# Exploring an antibody against the CH domain of Rac guanine nucleotide exchange factor B

Our target is the calponin-homology (CH) domain of Rac guanine nucleotide exchange factor B from Dictyostelium discoideum.

Target sequence: PEDMKDLKDWINHHLRAHHSLQIGSDMSNDLRNGVTLLTLLEELTLQKVGIFAREPVLPWHFMQNICLLLNFLRENSVHNVSDISPHDLFNGDIHSLCMITRLIRENFD

Starting antibody Fv, with each chain numbered sequentially: VH: QVQLVQSGAEVKKPGASVKVSCKASGYTFTRYLINWVRQATGQGLEWMGWINPNRGTTGYAQKFQGRVTMTRNTSISTAYMELSSLRSEDTAVYYCARALRVILDGAFDYWGQGTTVTVSS VL: QSVLTQPPSVSAAPGQKVTISCSGSSSNIRLQYVSWYQQLPGTAPKLLIYDNSNRPSGIPDRFSGSKSGTSATLGITGLQTGDEADYYCGTADLGDNNEQVFGGGTKLTVL

Structure prediction before any mutation:
């Protein structure tokens, strides 16, 4: 609960030049398409993460982004990624979204 | 303030190579991709590829794969594009352009003045 | 044979409004941010619009952008003779090779 606000503020700080990606009141909906977290990884690592839809509209676009996100973390030796269900991220499960956000912060900040 | 200054015009014979430089100033060179775009006389813009100045990694348009090499020297904030096996259809103005952000999103906010490359026998 | 299709030319009188279309596909405009560039004769392109509708600092609000489906539109109001230029749309294409693509360009004449 308190951690959720802290994670939101952290994301918005690092993405301050990305006006369209600022997280509002519905963090679950704002993160579930994968765009914000992929963009965050690009900003933190200063490298291209991969090819992804920047304005996805269909569920399979969301899932492709989510899978790319999880693959990037695995390829960069982030531990405990296997504990995170792509399905839960796609459905906007706030616990899973906070968990992956914490992993990103712990490993790339 | 932000400025990209390119090397001067080149005249080359078919089969030769050309290397165009792009010196950046007014910003942190390593935080933004540099893209290369060319434009033949009376024609549109044609994207050639990008370089990440921080990592030295590149991505090339398929049309130029195998003929283009993009490099940089971070100590002098300069990006380079080398095009080999030149043909007359490579005659164009070559631009460097800074991507708005680290990510590739098709927005190039600052452009060099252009370098005319003429390929003739 | 640009991936993005623009009309070759448009014209309107000073003070009028013009729109320039950019037609793409589900592998580019639908899923990616669109940018617009102005190229005055003999000069490098200049960014007018990024992220579909945002103006960089220094671009007057008479320039506007929008996107709907697989098409994007640049709007210019209060036309001035200094607006005569070539205009290009640009975006990323997720097709075979994640490349940057531009429209073929539109020549604007102010009559």
């Amino acid at each position: 609960p308190e951690d959720m606000k802290d994670l939101k503020d952290w994301i918005n700080h690092h993405l301050r030049a990305h006006h369209s990606l600022q997280i509002g009141s519905d963090m679950s909906n704002d993160l579930r398409n994968g765009v914000t977290l992929l963009t965050l990884l690009e900003e933190l690592t200063l490298q291209k993460v991969g090819i992804f839809a920047r304005e996805p509209v269909l569920p399979w676009h969301f899932m492709q982004n989510i899978c790319l996100l999880l693959n990037f973390l695995r390829e960069n030796s982030v531990h405990n990624v296997s504990d995170i269900s792509p399905h839960d991220l796609f459905n906007g499960d706030i616990h899973s979204l906070c968990m992956i956000t914490r992993l990103i912060r712990e490993n790339f900040d | 303030q932000v400025q990209l200054v390119q090397s001067g015009a080149e005249v080359k014979k078919p089969g030769a190579s050309v290397k165009v430089s792009c010196k950046a100033s007014g910003y942190t060179f390593t935080r933004y991709l540099i893209n290369w775009v060319r434009q033949a006389t009376g024609q549109g813009l044609e994207w050639m590829g990008w370089i990440n100045p921080n990592r030295g990694t590149t991505g090339y348009a398929q049309k130029f794969q195998g003929r283009v090499t993009m490099t940089r020297n971070t100590s002098i904030s300069t990006a380079y594009m080398e095009l080999s096996s030149l043909r007359s259809e490579d005659t164009a103005v070559y631009y460097c352009a800074r991507a708005l952000r680290v990510i590739l999103d098709g927005a190039f906010d600052y452009w060099g003045q252009g370098t005319t490359v003429t390929v003739s026998s | 044979q640009s991936v993005l299709t623009q009309p070759p030319s448009v014209s309107a009188a000073p003070g009028q409004k013009v729109t320039i279309s950019c037609s793409g596909s589900s592998s580019n405009i639908r899923l990616q941010y669109v940018s617009w560039y102005q190229q005055l004769p003999g000069t490098a392109p200049k960014l007018l619009i990024y992220d579909n509708s945002n103006r960089p600092s220094g671009i007057p609000d008479r320039f506007s952008g929008s996107k709907s489906g697989t098409s994007a539109t640049l709007g210019i109001t209060g036309l001035q003779t200094g607006d005569e230029a070539d205009y290009y749309c640009g975006t990323a294409d997720l097709g075979d090779n994640n490349e940057q693509v531009f429209g073929g360009g539109t020549k604007l004449t102010v009559l």

Every structure and outcome here is a computed prediction, with no experimental measurement behind it.

## 1. Heavy-chain L104→Y

We begin in CDR-H3 with heavy-chain L104→Y, which ranks far higher than the start and becomes the current lead. Leucine only grazes target R54, whereas tyrosine rests against it. Aromatic rings pair well with arginine's flat charged group, which may help, although neighboring contacts shift too.

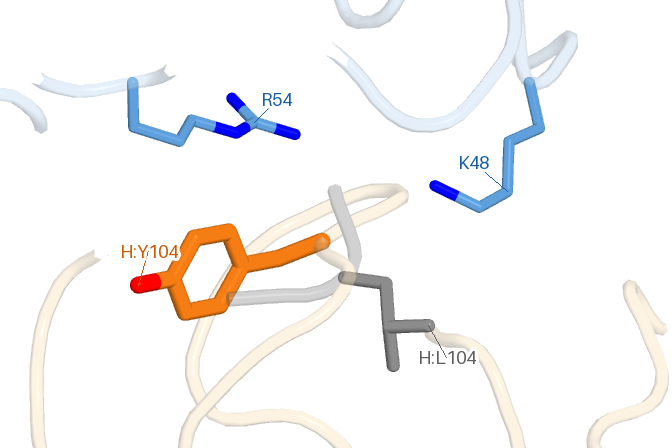
Heavy-chain L104→Y near target K48 and R54, with the old side chain gray, the new one orange and target residues blue. Dashes in these pictures mark polar contacts in a single prediction; some don't hold up in repeat predictions, and the text doesn't count them.

## 2. Heavy-chain I103→Y and light-chain L31→S/N52→D

Combining heavy-chain I103→Y with light-chain L31→S/N52→D ranks far lower than the current lead. The variant cannot be placed reliably, so we reason from the old contacts. Light-chain L31 lies against target A53 and H61, which serine may cover poorly. Light-chain N52 hydrogen-bonds to target E55, which aspartate could repel.

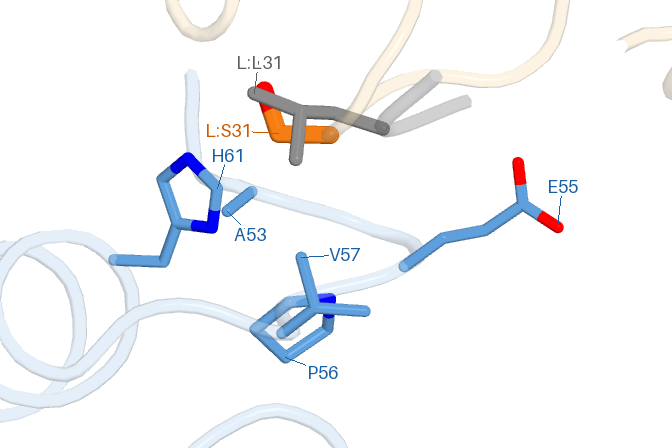
Light-chain L31→S near target A53, E55 and H61.

## 3. Heavy-chain Y104→F and light-chain R30→N

Heavy-chain Y104→F with light-chain R30→N is predicted to weaken binding. The ring still meets target R54, and light-chain position 30 loses only a glancing touch with target L58. These contacts hardly explain the drop.

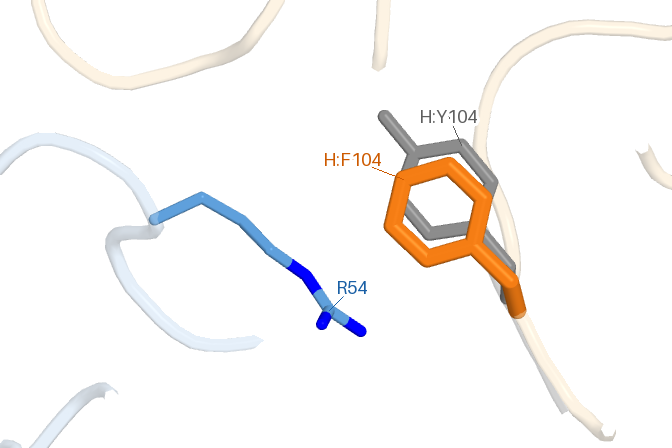
Heavy-chain Y104→F beside target R54.

## 4. Light-chain Q32→Y/L94→Y

With light-chain Q32→Y/L94→Y, the design ranks far lower, and its placement is uncertain. In the current lead, light-chain Q32 hydrogen-bonds to the backbone of target F52, while light-chain L94 nestles against target I51, F52 and A53. The tyrosines may be too bulky for this stretch.

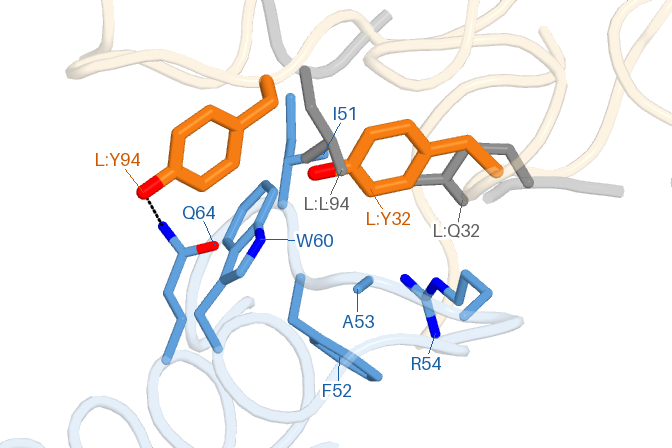
Light-chain Q32→Y/L94→Y around target I51, F52, A53 and R54.

## 5. Heavy-chain W50→V/N54→I/R55→I

Turning to CDR-H2, heavy-chain W50→V/N54→I/R55→I is predicted to weaken binding greatly. The original residues touch target K48, L46 and Q47, respectively, with arginine also supplying a hydrogen bond. No dependable complex emerges, but losing that bond and tryptophan's broad surface could both matter.

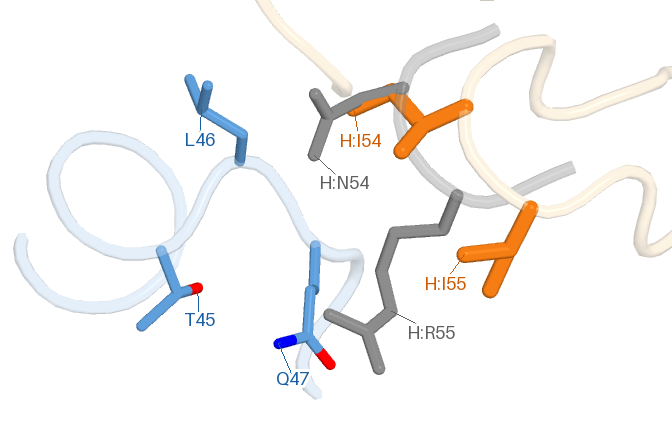
Heavy-chain N54→I/R55→I beside target T45, L46 and Q47.

## 6. Heavy-chain N52→D/I103→F

Heavy-chain N52→D/I103→F ranks far lower, leaving the new contacts unclear. The asparagine hydrogen-bonds to the backbone of target L46, and the isoleucine sits against target E42, L46 and K48. Perhaps aspartate's lack of a hydrogen-bond donor hurts, or phenylalanine crowds the site.

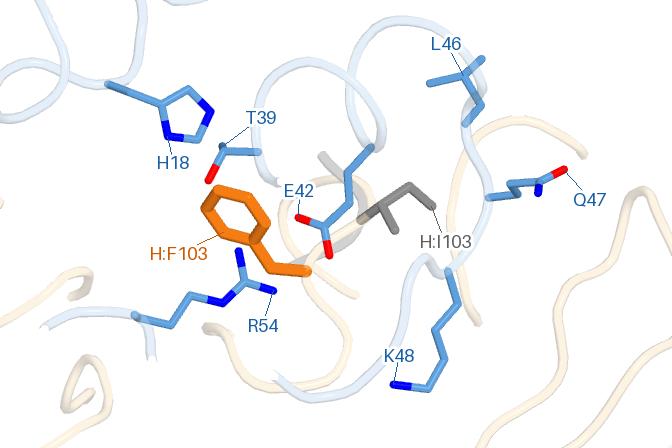
Heavy-chain I103→F among target H18, E42, L46 and K48.

## 7. Heavy-chain L33→D/R55→Y and light-chain R30→M

Next, heavy-chain L33→D/R55→Y with light-chain R30→M ranks far lower, without a trustworthy bound structure. Heavy-chain L33 leans on target K48, so you might expect aspartate to suit it. That contact may instead depend on lysine's nonpolar stem, though we cannot blame any one replacement.

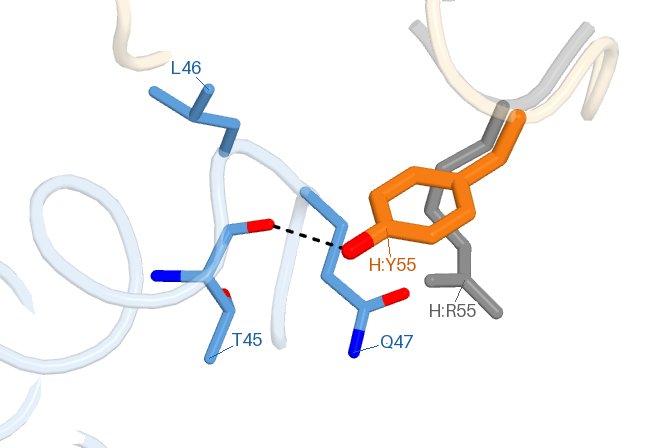
Heavy-chain R55→Y beside target T45, L46 and Q47.

## 8. Light-chain L31→R/L94→V

Light-chain L31→R/L94→V is predicted to weaken binding sharply, and the binding geometry is unresolved. Both leucines contact target A53 and nearby residues. Adding charge at one position and shortening the other plausibly spoils a nonpolar fit.

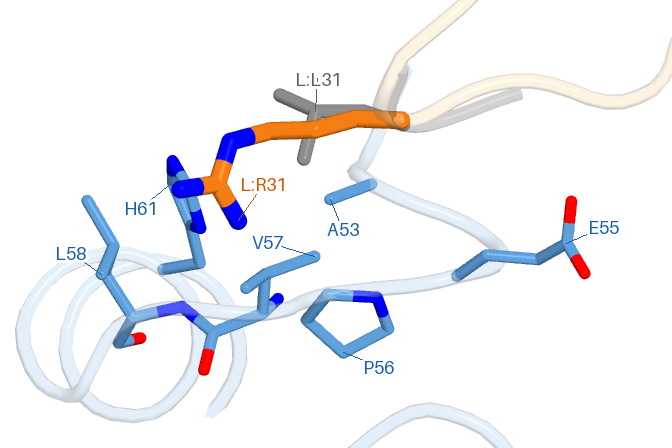
Light-chain L31→R, overlaid on the earlier design's pose, near target A53, E55 and H61.

## 9. Light-chain L94→F

On its own, light-chain L94→F ranks lower. Phenylalanine keeps leucine's partners, target I51, F52 and A53. Elsewhere, heavy-chain R31 leaves target L46, and heavy-chain I103 reaches target Q47. The larger ring may nudge the antibody into a poorer fit.

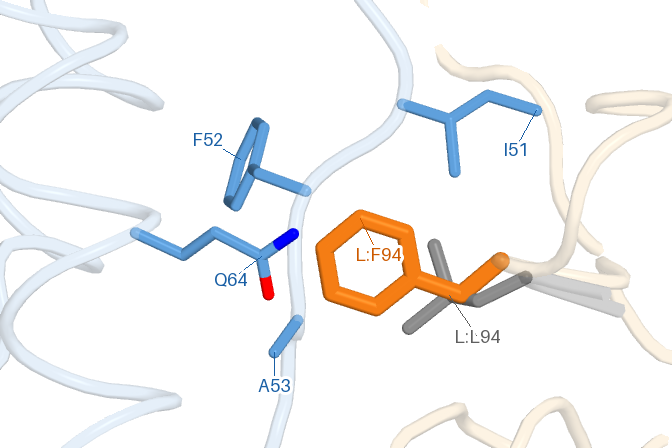
Light-chain L94→F near target I51, F52 and A53.

## 10. Heavy-chain Y104→F

Taken alone, heavy-chain Y104→F is predicted to weaken binding. Without the hydroxyl, the ring now only brushes target R54. This replacement could therefore account for variant 3 as well, although the contact survives there.

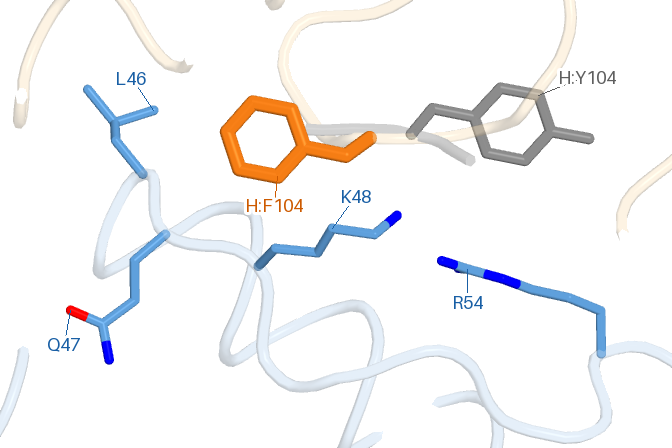
Heavy-chain Y104→F near target K48 and R54.

## 11. Heavy-chain R101→Q and light-chain Y33→Q

Pairing heavy-chain R101→Q with light-chain Y33→Q ranks far lower and yields no reliable arrangement. The arginine contacts target H18, while the tyrosine hydrogen-bonds to target S20 and lies along target R54 and E55. Glutamine may lack the reach or surface for these roles.

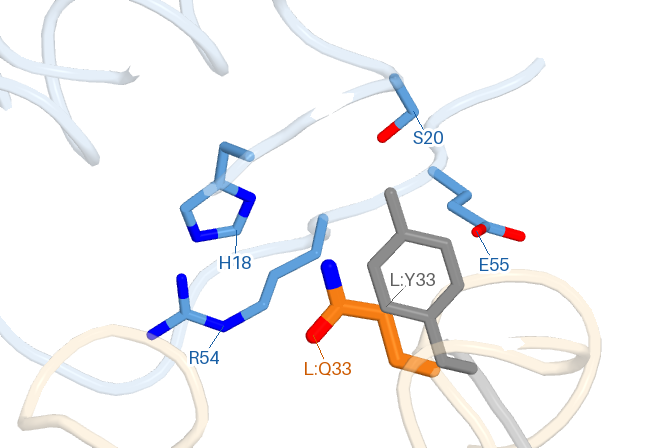
Light-chain Y33→Q near target S20, R54 and E55.

## 12. Heavy-chain Y104→S and light-chain R30→Q/E99→D

Heavy-chain Y104→S with light-chain R30→Q/E99→D ranks higher, and all three enter the current lead. Where light-chain E99 only skims target I51, aspartate settles against it and forms a salt bridge with target K48. Heavy-chain D105 loses its own bridge to that lysine, while heavy-chain R55 gains a hydrogen bond to the backbone of target T45.

The serine has no persistent target contact, and the glutamine stays peripheral. The new interactions may outweigh the lost ring, but we cannot assign individual credit.

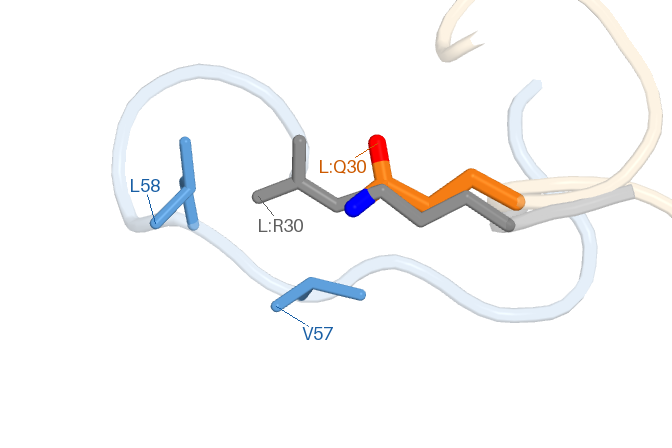
Light-chain R30→Q near target V57 and L58.

## 13. Heavy-chain R55→Y/I103→S

Heavy-chain R55→Y/I103→S is predicted to strengthen binding and becomes the current lead. Serine gives up isoleucine's contacts with target L46 and K48, but hydrogen-bonds to target H18 and E43 and, through its backbone, to target R54. A small polar residue seems to suit these polar neighbors.

Tyrosine keeps arginine's bond to the backbone of target T45 and still touches target Q47, though the hydrogen bonds to target L46 and Q47 disappear. It also appears in variant 7, so a poor combination need not condemn every member.

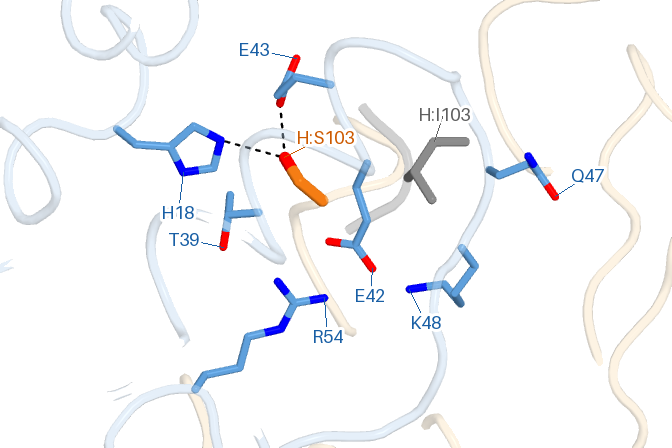
Heavy-chain I103→S among target H18, E42, E43 and R54.

## 14. Heavy-chain V102→R

Heavy-chain V102→R ranks far lower. Valine fits against target L46, Q47 and K48, and its backbone hydrogen-bonds to that lysine. Arginine trades these for a salt bridge with target E43, which loses its bond to heavy-chain S103. Despite other new contacts nearby, the charge pair apparently cannot repay the disrupted fit.

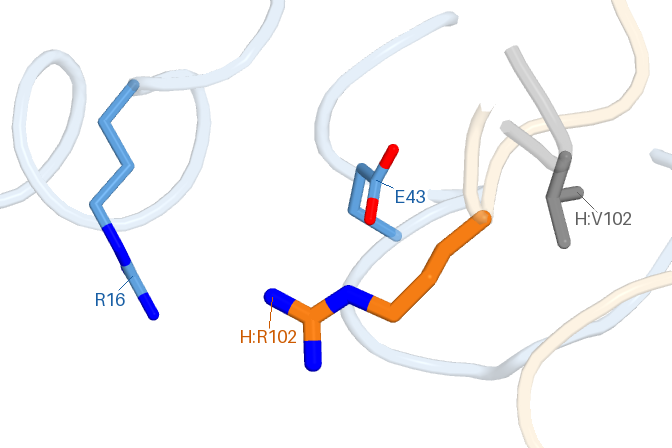
Heavy-chain V102→R near target R16 and E43, with the old binder overlaid on the new pose.

## 15. Light-chain L31→N/L94→F/D99→R

Light-chain L31→N/L94→F/D99→R is predicted to weaken binding greatly. Asparagine keeps the backbone hydrogen bonds to target R54 and E55 but loses target H61. Phenylalanine loses target A53, and arginine lets go of target I51. Backbone pairing seems insufficient without the surrounding side-chain fit.

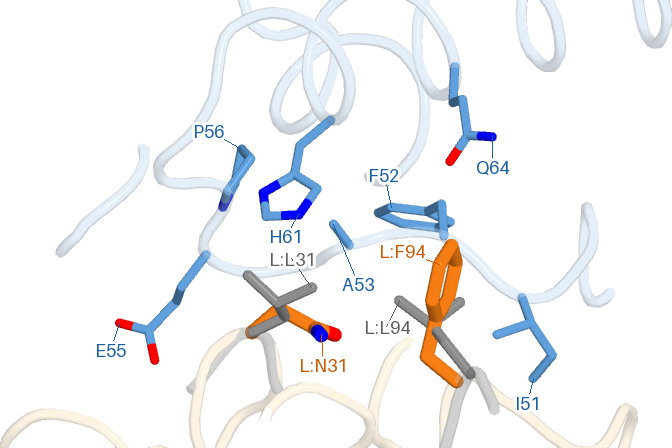
Light-chain L31→N/L94→F near target I51, F52, A53 and H61.

## What this target wants

The best design overall is variant 13, which ranks far higher than the start. It carries heavy-chain R55→Y/I103→S/L104→S and light-chain R30→Q/E99→D.

Final sequence: VH: QVQLVQSGAEVKKPGASVKVSCKASGYTFTRYLINWVRQATGQGLEWMGWINPNYGTTGYAQKFQGRVTMTRNTSISTAYMELSSLRSEDTAVYYCARALRVSSDGAFDYWGQGTTVTVSS VL: QSVLTQPPSVSAAPGQKVTISCSGSSSNIQLQYVSWYQQLPGTAPKLLIYDNSNRPSGIPDRFSGSKSGTSATLGITGLQTGDEADYYCGTADLGDNNDQVFGGGTKLTVL

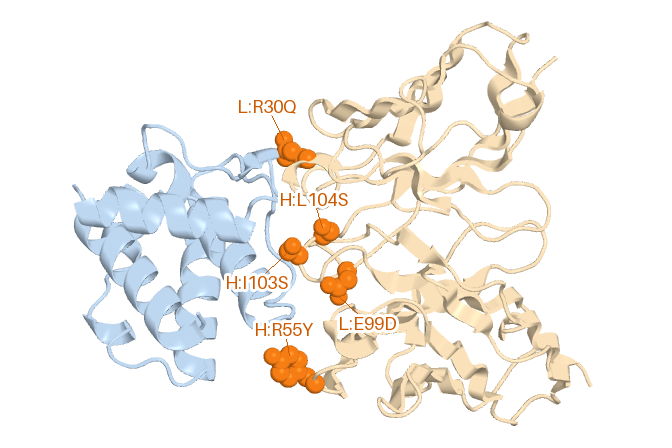
The final complex, with the target pale blue, the binder pale orange and side chains that differ from the start as orange spheres.

Along target T45 to K48, the predictions favor compact, nonpolar heavy-chain V102, with heavy-chain L33 and W50 against the lysine. Heavy-chain N52 and Y55 supply hydrogen bonds to the target backbone. Near target H18 and E43, the favored design has small, polar heavy-chain S103, though that replacement is never tested alone.

Acidic heavy-chain D105 bridges target K48 and R54 in the final model, while light-chain D99 keeps only its contact with target I51. At heavy-chain position 104, tyrosine outranks leucine and phenylalanine, yet serine serves in combination.

Along target I51 to E55, the predictions favor keeping the leucines at light-chain positions 31 and 94, hydrogen-bonding light-chain Q32 and aromatic light-chain Y33. Light-chain N52 and K67 meet target E55 with a hydrogen bond and a positive charge.

The predictions disfavor arginine at heavy-chain position 102 and phenylalanine at light-chain position 94. From combined replacements only, they also caution against aromatic rings at heavy-chain position 103 and polar or charged residues at light-chain position 31.